# Remodelling a minibinder against a thioredoxin domain

Our target was a thioredoxin domain-containing protein from the Andropogoneae grasses: MSCFLPLAAAIYWPHLSYSASPALSSSTSAVDDEEHLDYSSGKVTIIPDLKCWEQKLEEANELGQTVVVKFSATWCGPCRNAAPVYAELSLKHSDLVFVSIDVDELPELVTQFDVRATPTFIFMRDKKEIDKLVGGNQEDLQKKFDPYCQCQ

We began with this 72-residue minibinder: EDEDEEYDIYIDGYLIEVEKKDKKKSKYIKYWYEAFDYKNDDLFSILSTKSKKDVKEDIIKAIKDYKKYYYQ

Folding the sequences together gives this model.
Amino acid sequence: MSCFLPLAAAIYWPHLSYSASPALSSSTSAVDDEEHLDYSSGKVTIIPDLKCWEQKLEEANELGQTVVVKFSATWCGPCRNAAPVYAELSLKHSDLVFVSIDVDELPELVTQFDVRATPTFIFMRDKKEIDKLVGGNQEDLQKKFDPYCQCQ
Amino acid sequence: EDEDEEYDIYIDGYLIEVEKKDKKKSKYIKYWYEAFDYKNDDLFSILSTKSKKDVKEDIIKAIKDYKKYYYQ
């Protein structure tokens, strides 16, 4: 519950989602939104702090779920280009948990995972890294999910 | 001296072009770079928290990490 206050999902607060709402700006009109990671098309959890990170991993571990972690930055063009694809993947693979970590907000995790480039995608199971993809190629990102595809 | 440096990094004969970007947006990220991999048509950002002297080392390490996932 403490993890539902991501930057983009501030509009999902049941009692406080009013002033930060992106409803005042279309996804195609706001110039300043070009430095925004747009996950609105999916179920991506933006991790705001270490406590939320630890809680999310604990929840996923208890349910036997794989967690996909995207390390990103708002100034990173390839990260912004990958964000809608990542969000779409979160809908297609609803049994996986998709999270996003901003390298400017959580440098402790950048250090922990030795992240040197963005975007970096880490697949975690049982709180341990099981796979990793570095780079912004969207085809390669989608291919990483082939083992998890239920429909072929 | 000049902050608009470019680096050409070759992996197995293929060029990865690295360009320093103008704007620093983080206290923790002192330098960031945009890298383009001509073999795989891939674009990514390289980040460094180190001093200017050590930036080349960070770029090389980032490219090696990238290489593990694309050139293996």

Let's look at the site. Every residue I mention from 75 upward belongs to the target, and lower numbers belong to the binder. The binder's fourth strand lay along the target's loops, making backbone hydrogen bonds to R116, T118 and G136. Its helix rested against R116 and the stretch from K132 to D140, while its third strand met W75 and a loop reached D104 and P107.

All the structures and binding effects here were computed, and none was measured. Each round made replacements in the best design so far, which I'll call the working design.

## Round 1: D42->L + L47->K

After D42->L + L47->K, the binder was predicted to hold the target far more loosely than the starting design did. On the fourth strand, D42 had hydrogen-bonded to the backbone of G136 and N137, and L47 had leaned against V103 and R116. The variant could not be placed reliably. Burying a lysine's charge may have been costly, but the two replacements weren't separated. We kept the starting design.

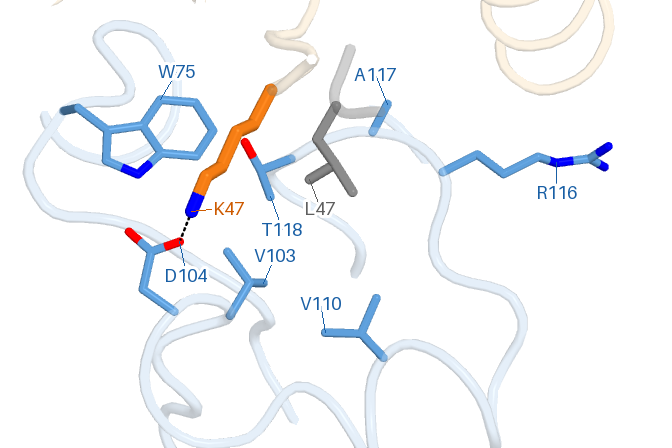
L47->K near target V103, V110 and R116, with the old side chain gray, the new one orange and target residues blue. Each close-up shows one of several predicted models, with close polar atoms joined by dashes; a bond that most other predictions lack is treated as absent in the text.

## Round 2: S45->H + L47->F

In silico, the affinity of S45->H + L47->F improved over the working design. Both strand positions kept their backbone hydrogen bonds. Where serine had touched C76, H45 also reached W75 and P78. F47 retained leucine's neighbours and added V110, V115, A117 and T118. Elsewhere, the binder's K61 gained a salt bridge to D114. The two rings probably filled this largely nonpolar surface better, though neither can take sole credit. Both were carried forward.

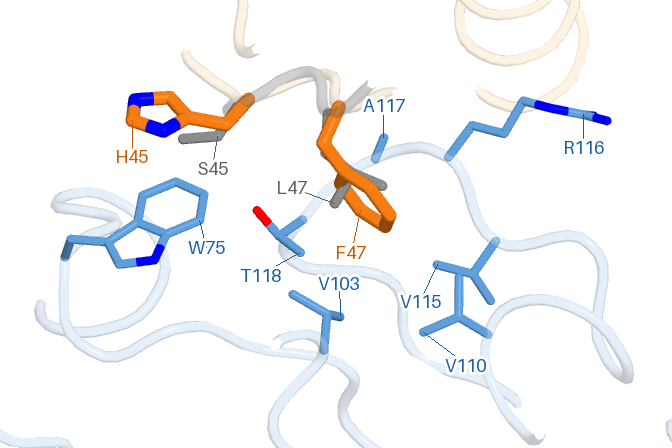
S45->H + L47->F, with target W75, V103, V110 and V115 through T118.

## Round 3: A62->H + Y70->M

For predicted binding, A62->H + Y70->M was detrimental. Both sat on the helix, where H62 met R116 as alanine had, but D58 and K61 no longer rested against that arginine. M70 lost tyrosine's hydrogen bond to D140 and only grazed V134 and D140. Either crowding near R116 or the missing bond could have been responsible, and neither replacement stayed.

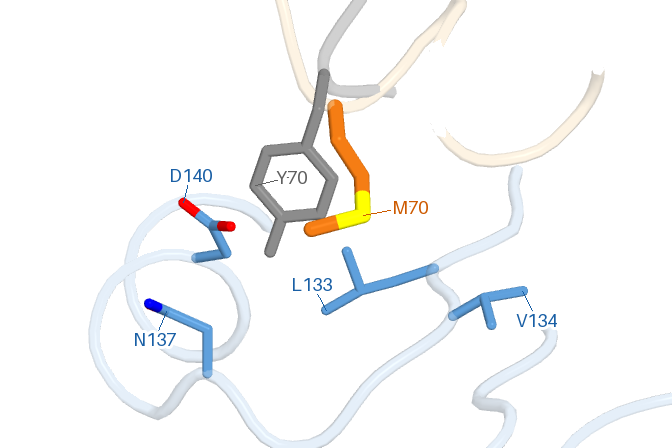
Y70->M beside target L133, V134, N137 and D140.

## Round 4: K25->L + D42->V

With K25->L + D42->V present, the binder's modelled hold tightened. Loop position 25 had no lasting contact before or after. V42 gave up aspartate's hydrogen bonds to G136 and N137 and simply sat against G135. Meanwhile, Y70 gained a hydrogen bond to the G136 backbone, and Y66 lost touch with G135.

How could giving up hydrogen bonds help? Perhaps they had never repaid the cost of stripping water from a charged group, although L25 may also have contributed indirectly. Both replacements entered the working design.

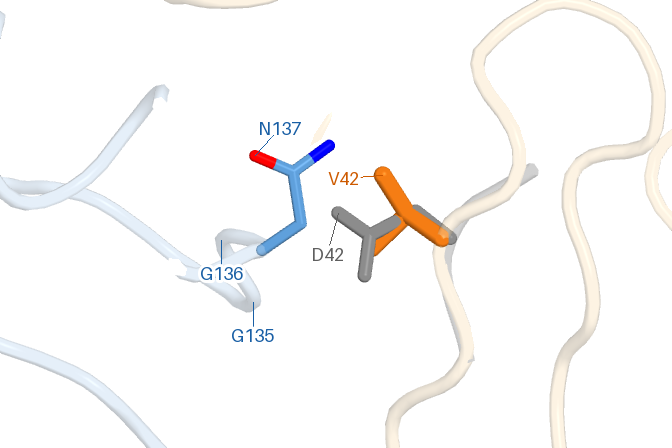
D42->V alongside target G135, G136 and N137.

## Round 5: W32->K + F44->Y

The W32->K + F44->Y variant was predicted to bind far less tightly than the working design. W32 had lain against the target's W75, and F44 against A117, V134 and G135. No trustworthy arrangement emerged afterward. Both replacements brought polar groups to nonpolar contacts, a plausible cause, but I can't divide the blame. We dropped the pair.

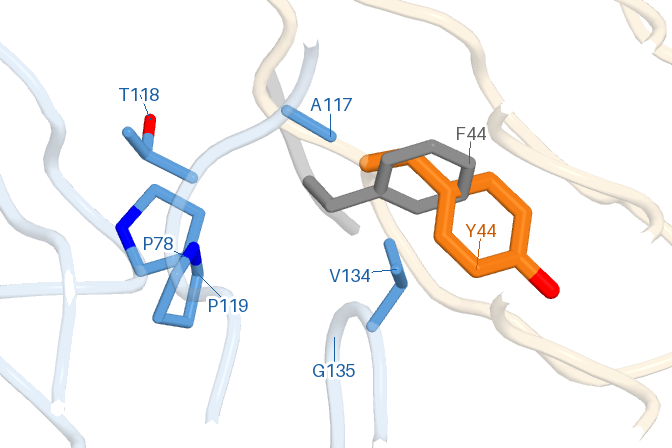
F44->Y, laid onto the earlier design's pose, near target A117, P119, V134 and G135.

## Round 6: L43->T + K50->W

After L43->T + K50->W, the binder was expected to hold on about as tightly as the working design. On the strand, threonine preserved leucine's contact with P78. In the following loop, W50 removed a positive charge near R116 but found no stable partner, and the binder's K52 now came close to that arginine. One repulsion may simply have replaced another. The working design stayed as it was.

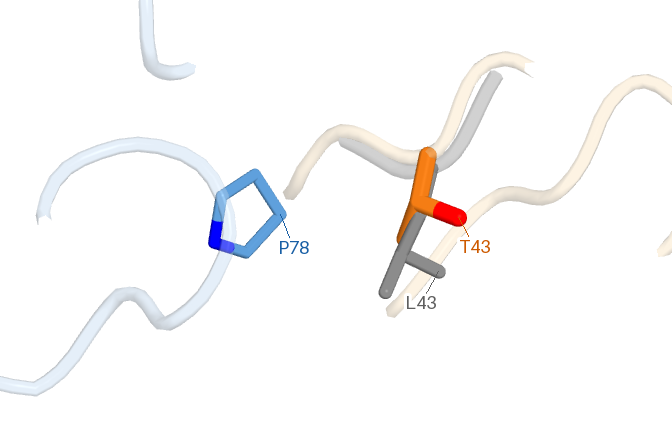
L43->T next to target P78.

## Round 7: I29->Y

The computed affinity of I29->Y declined relative to the working design. This loop isoleucine had only brushed V103 and D104. Tyrosine hydrogen-bonded to the V103 backbone and settled against V103 and V110. That sounds like a gain, so the contacts don't explain the result. We kept I29.

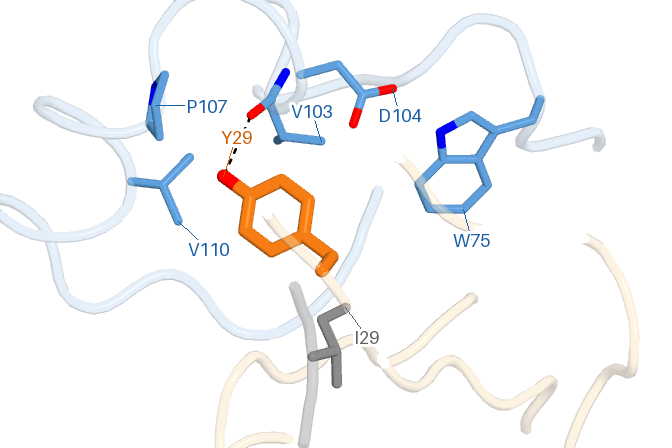
I29->Y among target W75, V103, D104, P107 and V110.

## Round 8: F47->W

For modelled binding, F47->W was strongly detrimental. Phenylalanine had nestled among V103, V110 and V115 through T118, whereas the tryptophan variant had no dependable placement. Here a single replacement was responsible. My reading is that the pocket accommodated one ring but not the bulkier indole with its polar NH. F47 remained.

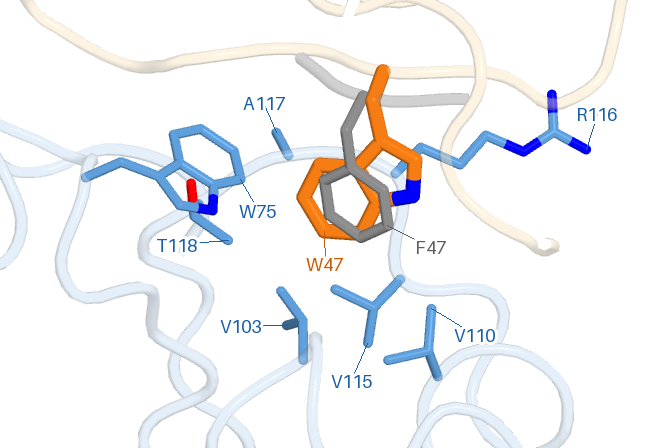
F47->W with target W75, V103, V110 and V115 through T118.

## Round 9: Y28->D + I46->Y

Once Y28->D + I46->Y was present, the predicted hold loosened sharply. Y28 had rested on D104 and P107 from its loop, while I46, on the fourth strand, had only skimmed R116 and A117. The new complex was too uncertain to read. Aspartate might have been repelled by D104, or tyrosine might have crowded the strand. Neither was kept.

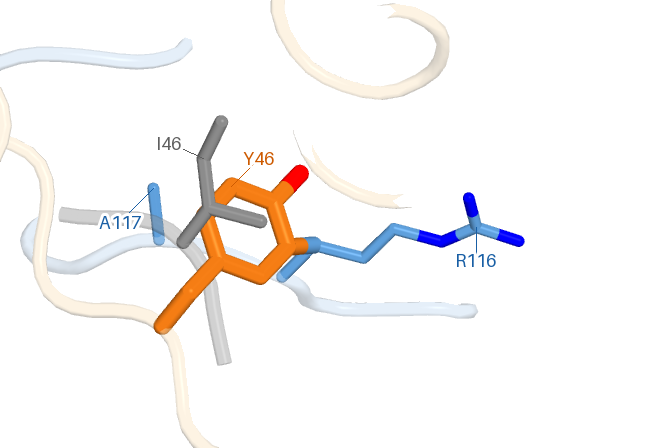
I46->Y beside target R116 and A117.

## Round 10: A62->M + Y66->F

The A62->M + Y66->F variant was computed to bind much less tightly than the working design. These helix positions had touched R116 and V134, respectively, and afterward the binder had no convincing position on the target. As in round 3, a larger residue at 62 accompanied a loss, suggesting limited room. Each time, though, a tyrosine hydroxyl had also been removed, so the cause stayed open. We retained A62 and Y66.

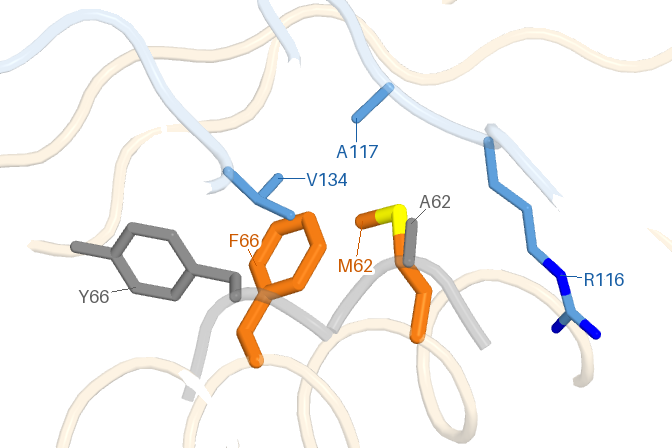
A62->M + Y66->F near target R116, A117 and V134.

## Round 11: D41->E

After D41->E, the modelled binder held on far more loosely than the working design. D41, on the fourth strand, had made only glancing contact with N137, and glutamate made none that persisted. Yet the binder shifted: V42 moved from G135 to P78, L43 left P78, and F44 left V134. One extra methylene apparently disturbed how the strand was seated, though the contacts don't tell us why. D41 stayed.

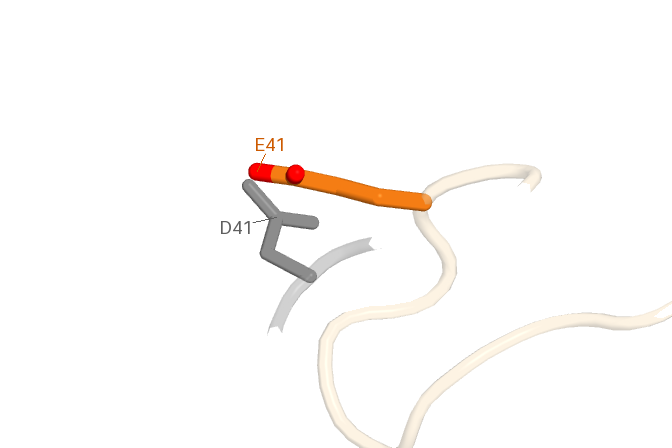
D41->E, with the old binder laid onto the new pose and no target residue close enough to be drawn.

## Round 12: N40->S + V42->Q

In silico, affinity with N40->S + V42->Q fell below that of the working design. Loop position 40 grazed N137 either way. Q42 recovered the hydrogen bonds to the G136 and N137 backbone that aspartate had once made, while Y70 lost its bond to G136. Together with round 4, this suggested that polar bonds from position 42 brought little net benefit, although both comparisons involved a second replacement. We left this pair behind.

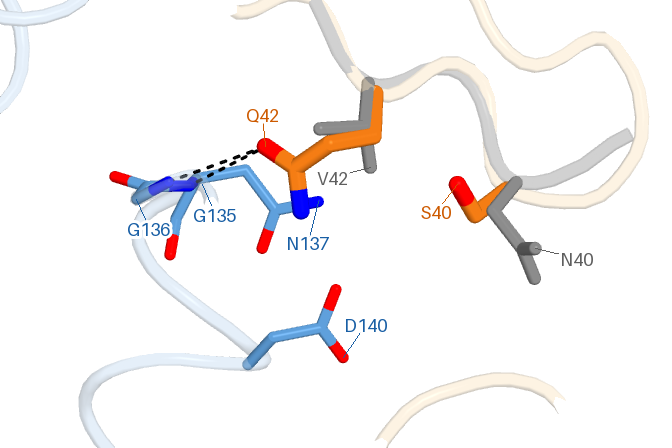
N40->S + V42->Q with target G135, G136, N137 and D140.

## Round 13: D58->L

For predicted binding, D58->L was harmful. From the helix, aspartate had formed a salt bridge with R116. Leucine still touched the arginine but couldn't complement its charge, and the bridge between the binder's K61 and D114 also disappeared. Losing this charged network probably outweighed any relief from K61 no longer sitting near K132. We kept D58.

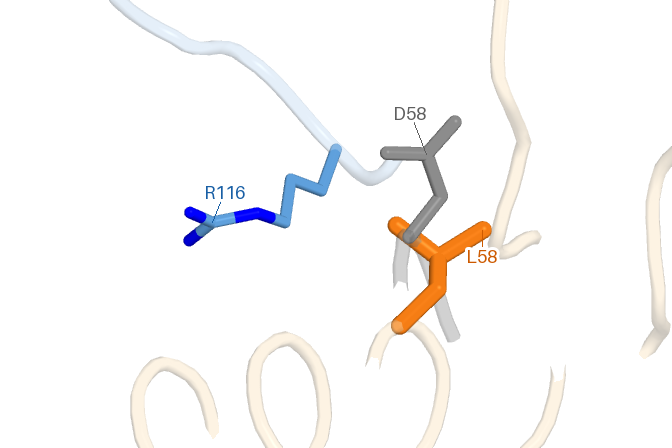
D58->L facing target R116.

## Round 14: F47->L + Y69->L

With F47->L + Y69->L in place, the computed hold loosened greatly. F47 had filled its pocket, and Y69 had reached L133 and K144 from the helix. The variant gave no reliable complex. Remember that the starting design had managed with leucine at 47, so the collapse may have reflected the change at 69, or the loss of both rings together. Both aromatics stayed.

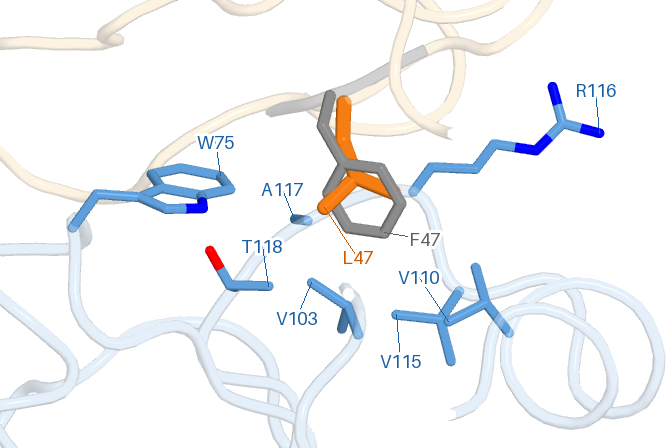
F47->L amid target W75, V103, V110 and V115 through T118.

## Round 15: W32->I

The W32->I variant was predicted to bind more tightly than the working design. Isoleucine touched W75 just as tryptophan had, and Y70 lost its hydrogen bond to G136, so the contacts offer no clear explanation. A compact, beta-branched side chain may have suited the third strand while keeping the contact nonpolar, as lysine in round 5 would not have. We carried I32 forward.

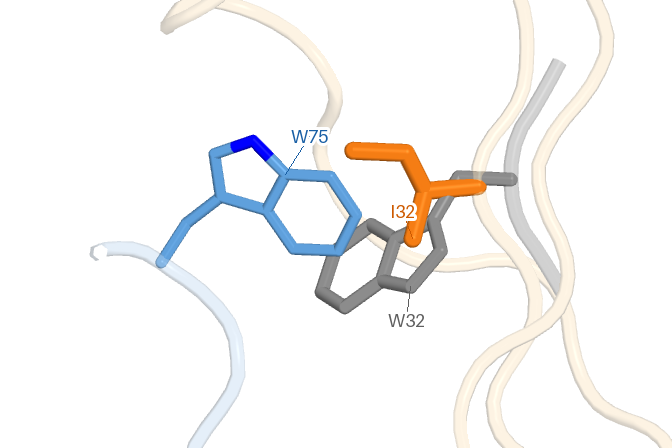
W32->I against target W75.

## Round 16: Y70->K

After Y70->K, the binder was expected to hold on far more loosely than the working design. Lysine traded tyrosine's hydrogen bond with D140 for a salt bridge. Along the helix, K61 lost its close fit against D114 and D65 its fit against K132, although V42, F44 and Y69 gained contacts. Since methionine here had also accompanied a loss, the rigid ring and its hydroxyl may have helped seat the helix. We kept Y70.

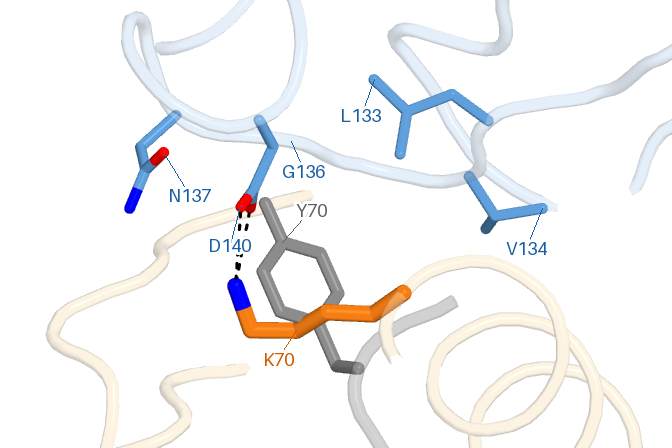
Y70->K near target L133, V134, G136, N137 and D140.

## The final design: K25->L + W32->I + D42->V + S45->H + L47->F

The best design overall came from round 15 and included the replacements from rounds 2 and 4. Its predicted binding was far better than the starting design's, and its interface was modelled with confidence.

Here is its sequence: EDEDEEYDIYIDGYLIEVEKKDKKLSKYIKYIYEAFDYKNDVLFHIFSTKSKKDVKEDIIKAIKDYKKYYYQ

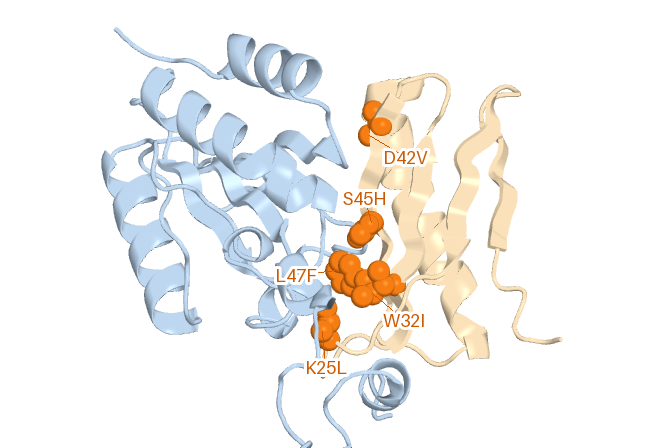
The whole final complex, with the target pale blue, the binder pale orange and side chains that differ from the start as orange spheres.

So what did this target want? The predictions favored a binder strand hydrogen-bonded to the backbone of R116 and T118. That strand carried phenylalanine at 47, in the pocket by V103, V110 and V115, together with histidine at 45 against W75, C76 and P78. Around them, the favored designs had compact nonpolar residues at 32 and 42 and retained F44 and Y28. On the helix, they kept aspartate at 58 for R116, a small alanine at 62, and tyrosines at 66, 69 and 70, the last bonded to D140.

The clearest things to avoid came from single replacements: tryptophan at 47, leucine at 58, lysine at 70, glutamate at 41 and tyrosine at 29. Paired replacements also argued, less firmly, against charges at nonpolar contacts and bulk at 62. Above all, the predictions seemed to favor side chains that fitted, and a new hydrogen bond or salt bridge was no guarantee of a gain.